The target is a ferredoxin from Pseudomonadota.

Target sequence: MIEVTFVTNDGKTVQAPENSNLLRVSLREQGGIPFKCGGGICGTCRCRIEEGQEHTDPVKKKEKNHLSEEDIEQGYRLACQTFLLGNVKVAWG

Starting antibody Fv, numbered sequentially along each chain (H: for heavy, L: for light): VH: QVQLVQSGAEVKKPGASVKVSCKASGYTFTNSYSNWVRQAPGQGLEWMGEIDLLNGATYYDEKFQGRVTMTRDTSISTAYMELSRLRSDDTAVYYCARLKGTNSTSLDYWGQGTTVTVSS VL: DIQMTQSPSFLSASVGDRVTITCRASQSVGNFLAWYQQKPEKAPKRLIYKASSLQSGVPSRFSGSGSGTEFTLTISSLQPEDFATYYCQQSRGDDSTFGQGTKLEIK

Predicted complex (target, then binder):
């Protein structure tokens, strides 16, 4: 089990299985990450991994349609494209 | 320290296949891509493709589609590139390189290269 | 696919010269561009990432500029150890393509 903290949702902290999709954890646990398509097309699930960037899978090619190289360096991801290998703290907006 | 260590030089005949390994150490293997880049004698760098080391998804340059297969074994932190139906113009040095996709999309560490010679 | 074209393909210059190498993309790559140096019989080494950010340990005489479709690598005062081949690479597209290279020879 890994720990996911939704910083923008008052620090709400939940447990999830290793290798969970971040957007799906947010939907299941009412974490509050915005979304529209769920497939990486619209960019609505844009968030920032504030802690634990090294605990995620690598950025996907379609995320670059919505994220600059600077954004990626600063830990921005599309939550729908992000899988969790360990504890993270996530913010958005 | 990040290291990428590749398998040794290979001599192959036309029509054969070659499989090059790239063992990673000093970082979390599955939060990156392994990229493969080749360089024929006296020529420039040619991107072949990449593999997401967590989920195994691959992206190949059109030139190699149908002949290249990229795989990984996460239990030994090793990526592989296999090129089939070799021909003489596949003679090159083959590099693996890390794309650490959690903070950049360029190639920060490179293996030492593997020379593959294809001749009859 | 995004094609990268470098100019010049070959450059001969003297120690102390200012050298500029240009890379042009067939469509916008934003700042998804890196520059690499490769010396004979060695693996490439990243010099510049994000179009203009200097890799740690790279001398400050190297700089990168540009965005979108046109990029430059500049060496402000050429040193003997700078003879090498230089490559740009875009990472915006599905294919992460290199320019054809610029071989820099020191007179």
């Amino acid at each position: 089990m890994i720990e996911v903290t939704f910083v923008t949702n008052d620090g709400k902290t939940v447990q999830a299985p290793e290798n969970s999709n971040l957007l799906r954890v947010s939907l299941r646990e009412q974490g509050g990450i915005p979304f529209k398509c769920g497939g990486g097309i619209c960019g609505t699930c844009r968030c920032r991994i504030e802690e634990g960037q090294e605990h995620t899978d690598p950025v996907k090619k379609k995320e670059k349609n919505h994220l600059s190289e600077e954004d990626i360096e600063q830990g921005y991801r599309l939550a729908c494209q992000t899988f969790l290998l360990g504890n993270v703290k996530v913010a958005w907006g | 320290q990040v290291q990428l260590v590749q398998s040794g030089a290979e001599v192959k005949k036309p029509g054969a296949s070659v499989k090059v390994s790239c063992k990673a150490s000093g970082y979390t293997f599955t939060n990156s891509y392994s990229n493969w880049v080749r360089q024929a004698p006296g020529q420039g760098l040619e991107w072949m493709g990449e593999i997401d080391l967590l989920n195994g998804a691959t992206y190949y340059d059109e030139k190699f589609q149908g002949r290249v297969t990229m795989t990984r074994d996460t239990s030994i932190s090793t990526a592989y590139m296999e090129l089939s139906r070799l021909r003489s113009d596949d003679t090159a040095v083959y590099y693996c390189a890390r794309l650490k996709g959690t903070n950049s999309t360029s190639l920060d560490y490179w293996g030492q290269g593997t020379t593959v010679t294809v001749s009859s | 696919d995004i094609q990268m074209t470098q100019s010049p393909s070959f450059l001969s210059a003297s120690v102390g010269d200012r050298v500029t190498i240009t890379c042009r993309a067939s469509q916008s790559v934003g700042n998804f561009l890196a520059w690499y140096q490769q010396k004979p019989e060695k693996a490439p080494k990243r010099l510049i990432y994000k179009a203009s950010s200097l890799q740690s340990g790279v001398p400050s005489r190297f700089s990168g500029s540009g965005s979108g479709t046109e990029f430059t690598l500049t060496i402000s005062s050429l040193q003997p150890e700078d003879f090498a081949t230089y490559y740009c690479q875009q990472s915006r597209g599905d294919d992460s393509t290199f320019g054809q290279g610029t071989k820099l020879e020191i007179k």

All structures and binding outcomes described here were computed, and none was measured.

## Step 1: H:L54P

The replacement H:L54P, in CDR-H2, was predicted to stabilize the complex relative to the starting antibody, and it became the working design. The leucine had made no consistent contact, whereas the proline rested against target P58. The binding pose also shifted, and the backbone of H:T102 gained a hydrogen bond to target Q53. Proline offers a compact nonpolar ring and restricts its own backbone, so the benefit may have come from both local packing and better seating of the loops.

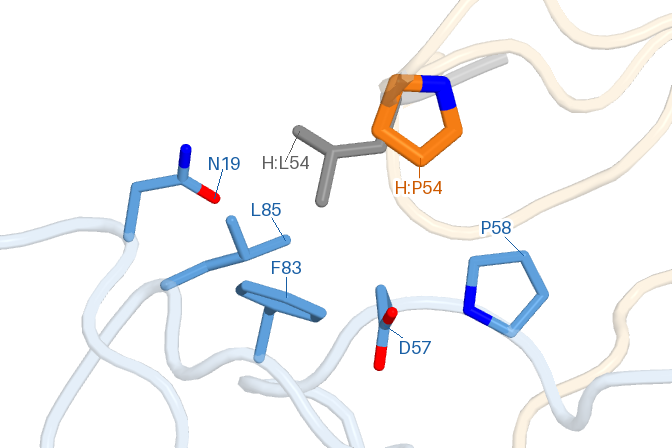
H:L54P, with the old side chain in gray, the new one in orange, and target residues including D57, P58 and L85 in blue. In every panel, a dashed line is a polar contact in that particular model; the description keeps to bonds found in a majority of the models.

## Step 2: H:G101A + H:S104K

Together, the CDR-H3 replacements H:G101A + H:S104K were predicted to destabilize the complex severely. H:G101 had formed a backbone-to-backbone hydrogen bond with target V59, while H:S104 only grazed target E69 and I72. The variant could not be placed reliably on the target. A lysine near a glutamate looks attractive on paper, but its effect could not be separated from that of losing the glycine.

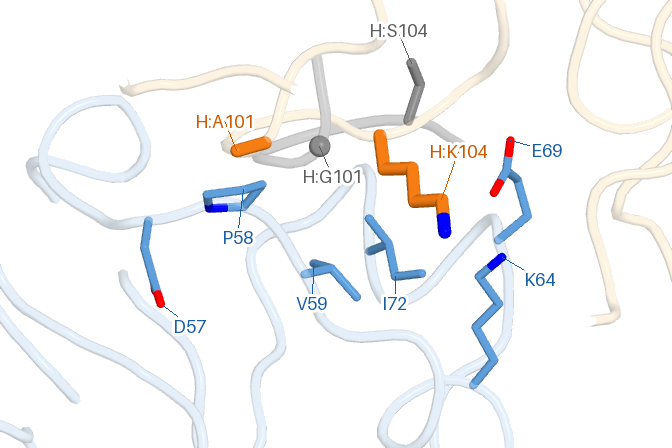
H:G101A + H:S104K overlaid on the earlier pose, near target P58, V59, E69 and I72.

## Step 3: H:G101M + L:D94E

A large destabilization was predicted for H:G101M + L:D94E. In the working design, H:G101 bonded to target V59, and L:D94 in CDR-L3 lay against target K61 and hydrogen-bonded to it through its own backbone. No dependable pose emerged for the variant. Glutamate kept the charge and added one methylene, so glycine to methionine was the more drastic change, though either could have contributed.

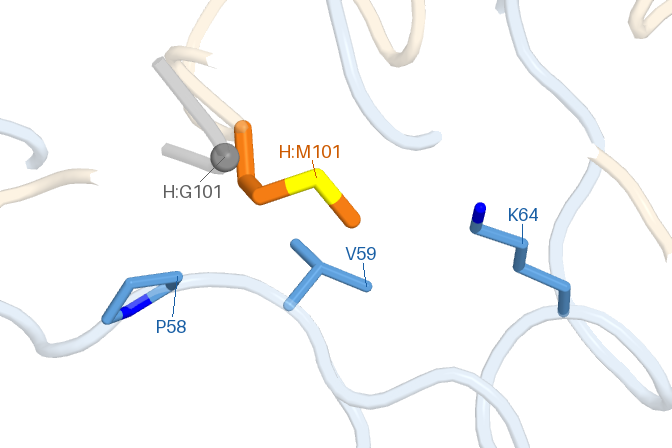
H:G101M with target P58, V59 and K64.

## Step 4: H:G101A

On its own, H:G101A was predicted to destabilize the complex strongly, so the working design still carried only H:L54P. One added methyl group was enough to leave no credible binding pose. The hydrogen bond to target V59 probably required either a very close approach of the two main chains or a backbone conformation that favors glycine. Losing this glycine could therefore account for steps 2 and 3, although that did not show their other replacements to be harmless.

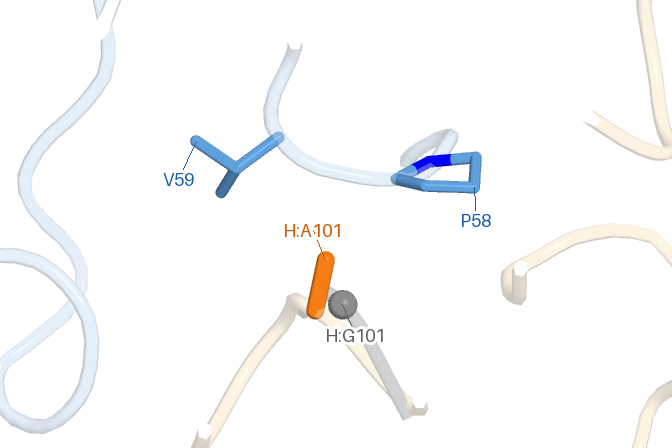
H:G101A beside target P58 and V59.

## Step 5: H:T30H + H:N103H

The pair H:T30H + H:N103H was predicted to stabilize the complex, and both histidines entered the working design. In CDR-H1, H:T30 had only brushed target P58 and L85, whereas H:H30 packed against L85. In CDR-H3, position 103 went from marginal contact with target Q53, I72 and E73 to packing against Q53 and E54.

Further packing appeared between H:P54 and target D57, L:N31 and target E69, and L:R92 and target K64. The larger imidazole rings plausibly reached surface that the shorter side chains could not, but this step did not show which histidine mattered.

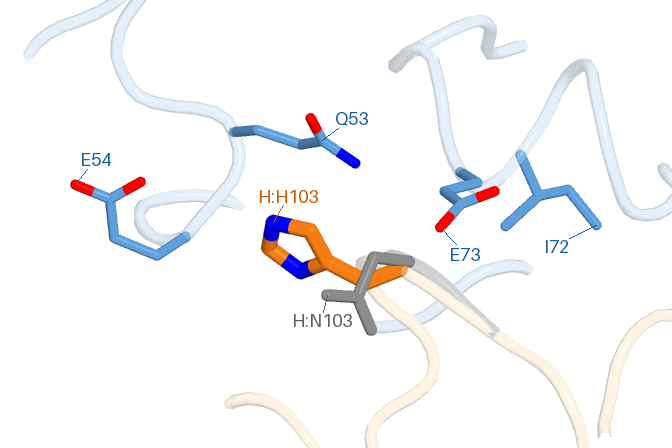
H:N103H among target Q53, E54, I72 and E73.

## Step 6: L:F32H + L:K50Q

With L:F32H + L:K50Q, the complex was predicted to be far less stable. L:F32 in CDR-L1 had nestled against target K64, S68, E69 and I72. L:K50 in CDR-L2 had lain along target E69, E70 and E73, forming salt bridges with the last two. The variant had no trustworthy pose. A smaller, more polar ring may have filled the phenylalanine's site poorly, and glutamine gave up a positive charge that suited the acidic helix.

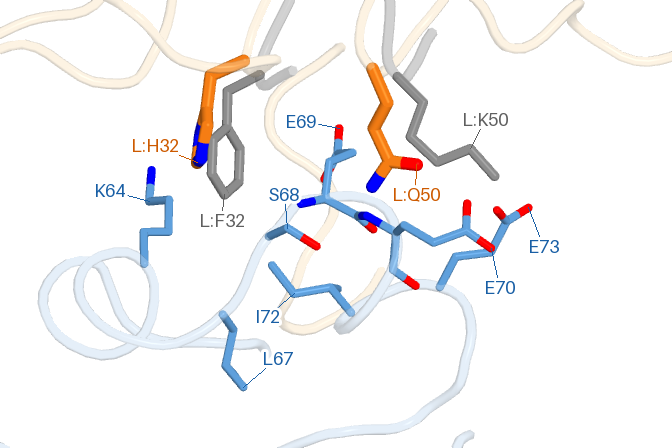
L:F32H + L:K50Q superimposed on the earlier pose, with target K64, S68, E69, E70, I72 and E73.

## Step 7: L:K50I + L:S91P

Combining L:K50I + L:S91P was predicted to destabilize the complex greatly, and the binding geometry was left uncertain. Isoleucine could not reproduce the lysine's salt bridges with target E70 and E73. In CDR-L3, the backbone of L:S91 had hydrogen-bonded to target K64, and proline may have distorted that part of the loop. Either change offered a reasonable explanation.

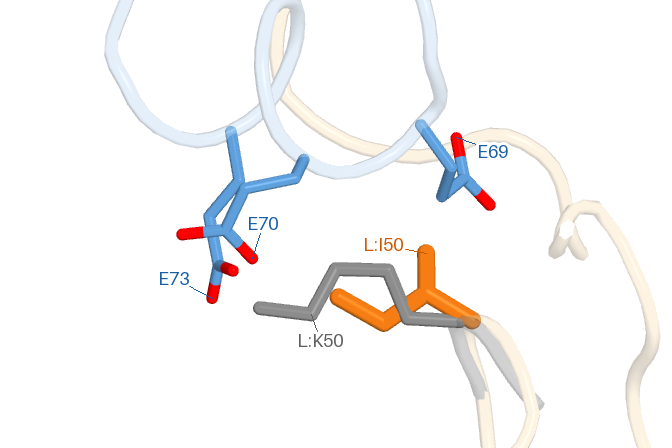
L:K50I laid onto the earlier pose, facing target E69, E70 and E73.

## Step 8: H:N31H + H:T105M

The prediction for H:N31H + H:T105M was a major loss of complex stability. H:N31 in CDR-H1 had hydrogen-bonded to the backbone of target E54. H:T105 in CDR-H3 had held target E69 through packing and through both backbone and side-chain hydrogen bonds. No reliable pose was available to inspect, but both new residues were bulkier and methionine lacked the hydroxyl, so closely fitted polar contacts may have been disrupted.

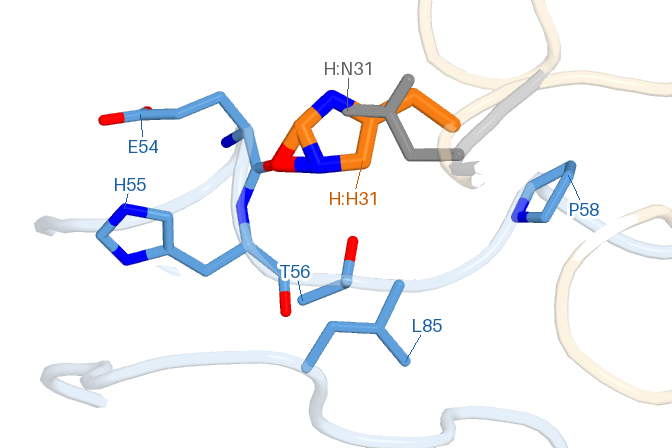
H:N31H near target E54, H55, T56 and P58.

## Step 9: H:N31D + H:T105V

At the same positions, H:N31D + H:T105V was predicted to destabilize the complex, though less severely than the previous pair. H:D31 lost the hydrogen bond to the backbone of target E54 and only skimmed E54, T56 and P58. H:V105 kept the packing and backbone bond to target E69 but lost the side-chain bond. Packing of L:N31 against target E69 and of L:R92 against target K64 also disappeared.

Both replacements roughly preserved shape while removing a hydrogen-bond donor, and aspartate added negative charge near a glutamate. This suggested that matching shape preserved a defined pose, while at least one of the original polar groups added stability.

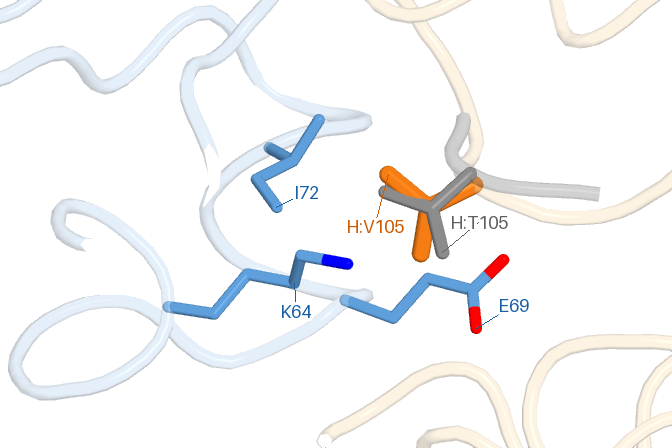
H:T105V with target K64, E69 and I72.

## Step 10: L:N31D + L:S91R

Strong destabilization was predicted when L:N31D + L:S91R was introduced. L:N31 in CDR-L1 had packed against target E69 and hydrogen-bonded to its backbone, while the backbone of L:S91 bonded to target K64. The variant found no convincing placement. Charge repulsion was possible at both sites, with aspartate near target E69 and E70 and a bulky arginine near K64.

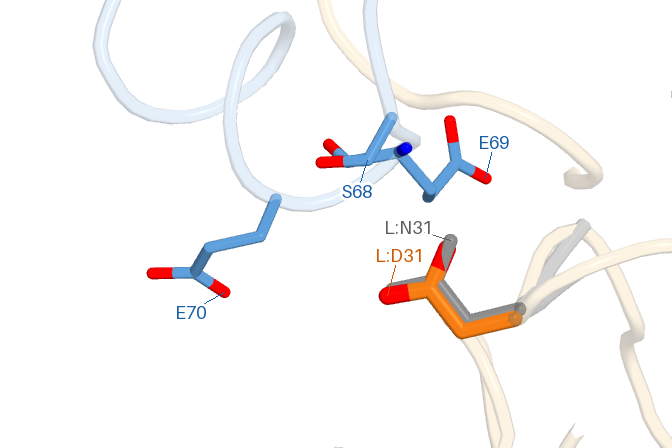
L:N31D overlaid on the earlier pose, beside target S68, E69 and E70.

## Step 11: H:P54M + L:D94W

The replacements H:P54M + L:D94W were predicted to destabilize the complex by a wide margin. H:P54 had contacted target D57 and P58, and L:D94 had contacted target K61. The antibody now adopted a different pose, with H:M54 against target R28 and L:W94 against target L23, R24, L27 and G38. The large hydrophobic side chains thus found partners elsewhere, but these apparently did not make up for the original interface.

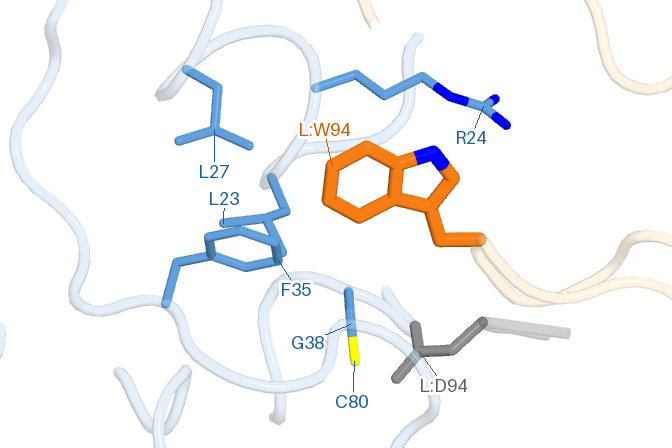
L:D94W with target L23, R24, L27 and G38, the earlier binder being laid onto the new pose.

## Step 12: H:Y33F + L:R92S

For H:Y33F + L:R92S, the modelled complex was much less stable. H:Y33 in CDR-H1 had packed against target P58 and hydrogen-bonded to the backbone of V59. L:R92 in CDR-L3 had lain against target K64 and bonded to N65. The pose changed here too, placing H:F33 against target R24, while L:S92 contacted target K60 and bonded to it through its own backbone. Losing the tyrosine hydroxyl, the arginine's reach, or both may have removed contacts that specified the original orientation.

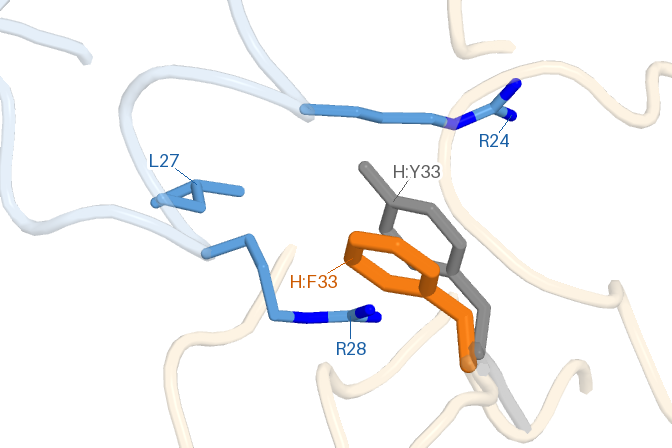
H:Y33F near target R24, L27 and R28, with the earlier binder superimposed on the new pose.

## Step 13: H:D52N + H:H103N

A more stable complex was predicted for H:D52N + H:H103N, which became the working design and restored the original residue at heavy position 103. In CDR-H2, H:N52 made only glancing contact with target P58 and K60, as the aspartate had. H:N103 gave up the histidine's packing against target Q53 and E54 for faint contact with Q53, I72 and E73. Packing of H:P54 against target D57 and of L:N31 against target E69 was also lost. The contacts did not explain the improvement.

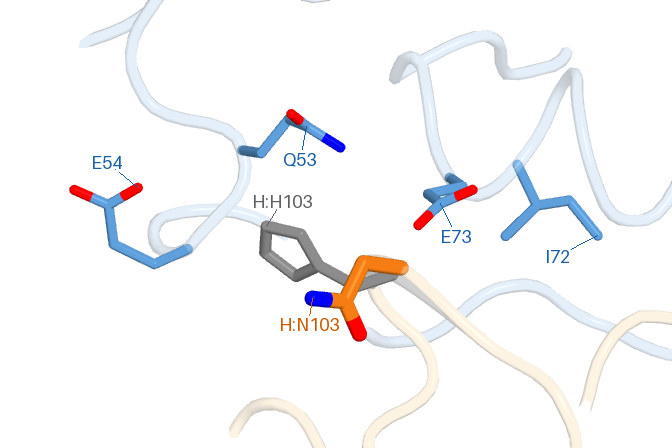
H:H103N beside target Q53, E54, I72 and E73.

## Step 14: H:Y33S

The single replacement H:Y33S was predicted to destabilize the complex sharply, and no well-defined pose remained. Serine retained a hydroxyl, but it had no ring to cover target P58 and was probably too short to reach the backbone of V59. Together with step 12, this was consistent with a need for both ring and hydroxyl, although phenylalanine had not been tested alone.

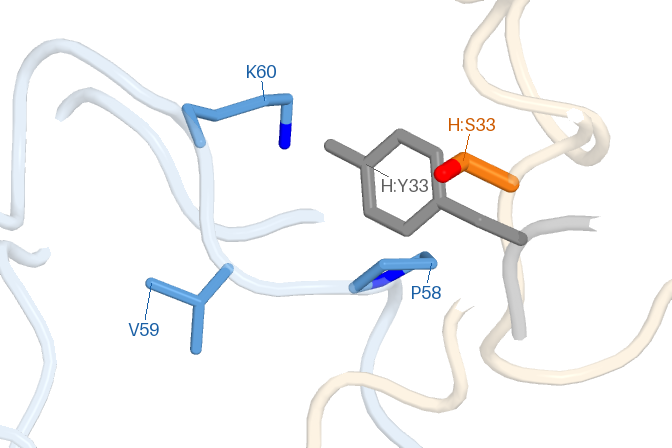
H:Y33S with target P58, V59 and K60.

## Step 15: H:N52D

Restoring aspartate through H:N52D was predicted to destabilize the complex, so asparagine stayed. Yet H:D52 formed a salt bridge with target K60, which the asparagine had scarcely contacted, and H:P54 regained its packing against target D57. The contacts again failed to explain the outcome. The cost of desolvating a carboxylate may have outweighed the salt bridge. Whatever the cause, this step isolated a preference for H:N52 and suggested that it had contributed in step 13.

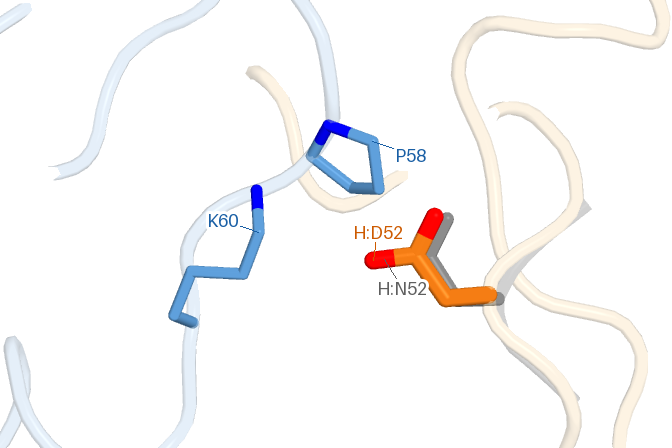
H:N52D next to target P58 and K60.

## Step 16: L:D94M

By itself, L:D94M was predicted to cause a large drop in complex stability. The aspartate had packed against target K61 and made a backbone hydrogen bond to it, while the methionine variant could not be positioned with confidence. Methionine could in principle make the same backbone bond, so the short acidic side chain probably helped through loop shape or attraction to the lysine. The glutamate and tryptophan results fitted that reading, though both had involved a second replacement.

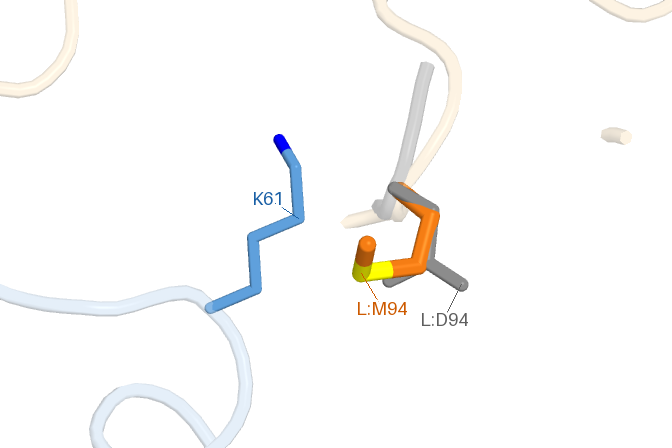
L:D94M laid onto the earlier pose, beside target K61.

## Step 17: H:T105S + L:F32S

Introducing H:T105S + L:F32S was predicted to destabilize the complex heavily, leaving the working design unchanged. The variant gave no reliable pose. H:S105 kept a hydroxyl that might bond to target E69 but lacked threonine's methyl group, and L:S32 lacked the entire ring that had contacted target K64, S68, E69 and I72. The ring seemed the likelier cause, but the two effects were not separated.

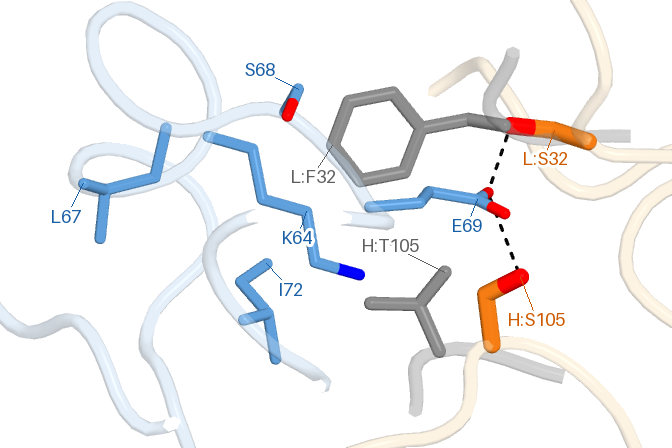
L:F32S + H:T105S with target K64, L67, S68, E69 and I72.

## The resulting design

The best design overall came from step 13 and carried H:T30H + H:D52N + H:L54P. It was predicted to form a far more stable complex than the starting antibody, with moderate confidence in the modelled interface.

Final sequence: VH: QVQLVQSGAEVKKPGASVKVSCKASGYTFHNSYSNWVRQAPGQGLEWMGEINLPNGATYYDEKFQGRVTMTRDTSISTAYMELSRLRSDDTAVYYCARLKGTNSTSLDYWGQGTTVTVSS VL: DIQMTQSPSFLSASVGDRVTITCRASQSVGNFLAWYQQKPEKAPKRLIYKASSLQSGVPSRFSGSGSGTEFTLTISSLQPEDFATYYCQQSRGDDSTFGQGTKLEIK

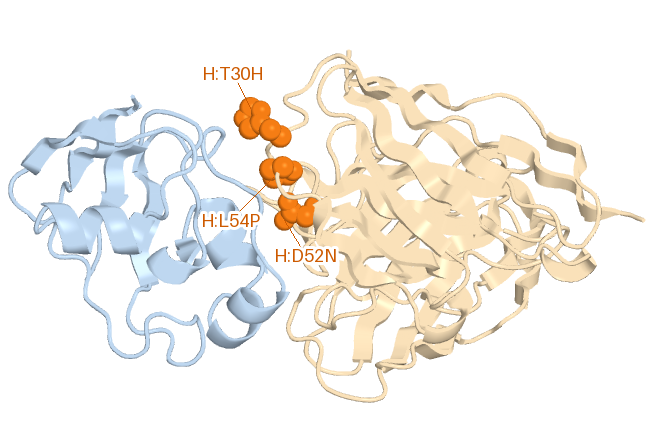
The whole final complex, with the target in pale blue, the binder in pale orange, and side chains that differ from the start as orange spheres.

## What this target wants from a binder

Along the target stretch from Q53 to V59, the predictions favored close backbone contact and rings against P58. The clearest requirements were glycine at H:101 and tyrosine at H:33, both bonded to the backbone of target V59. Proline was preferred to leucine at H:54, and neutral asparagine to aspartate at H:52. H:N31 donated a hydrogen bond to target E54 and H:H30 covered target L85, though neither was tested alone.

Around target K61, K64 and N65, the favored design kept the short acidic L:D94, the backbone bond from L:S91 and the long polar L:R92. H:E50 and H:Y59, which were never varied, added a salt bridge and packing at target K61. The acidic target helix from E69 to E73 was met by aromatic L:F32, positive L:K50 and the hydrogen-bond donors H:T105 and L:N31, with the evidence for these coming from paired replacements.

The predictions argued against adding a side chain at H:101, shrinking the interface aromatics, placing acids beside the target's glutamates, or trading hydrogen-bonding and charged residues for hydrophobic bulk. Gains came from positions that had started with little or no contact, and even there an added salt bridge did not guarantee a more stable predicted complex.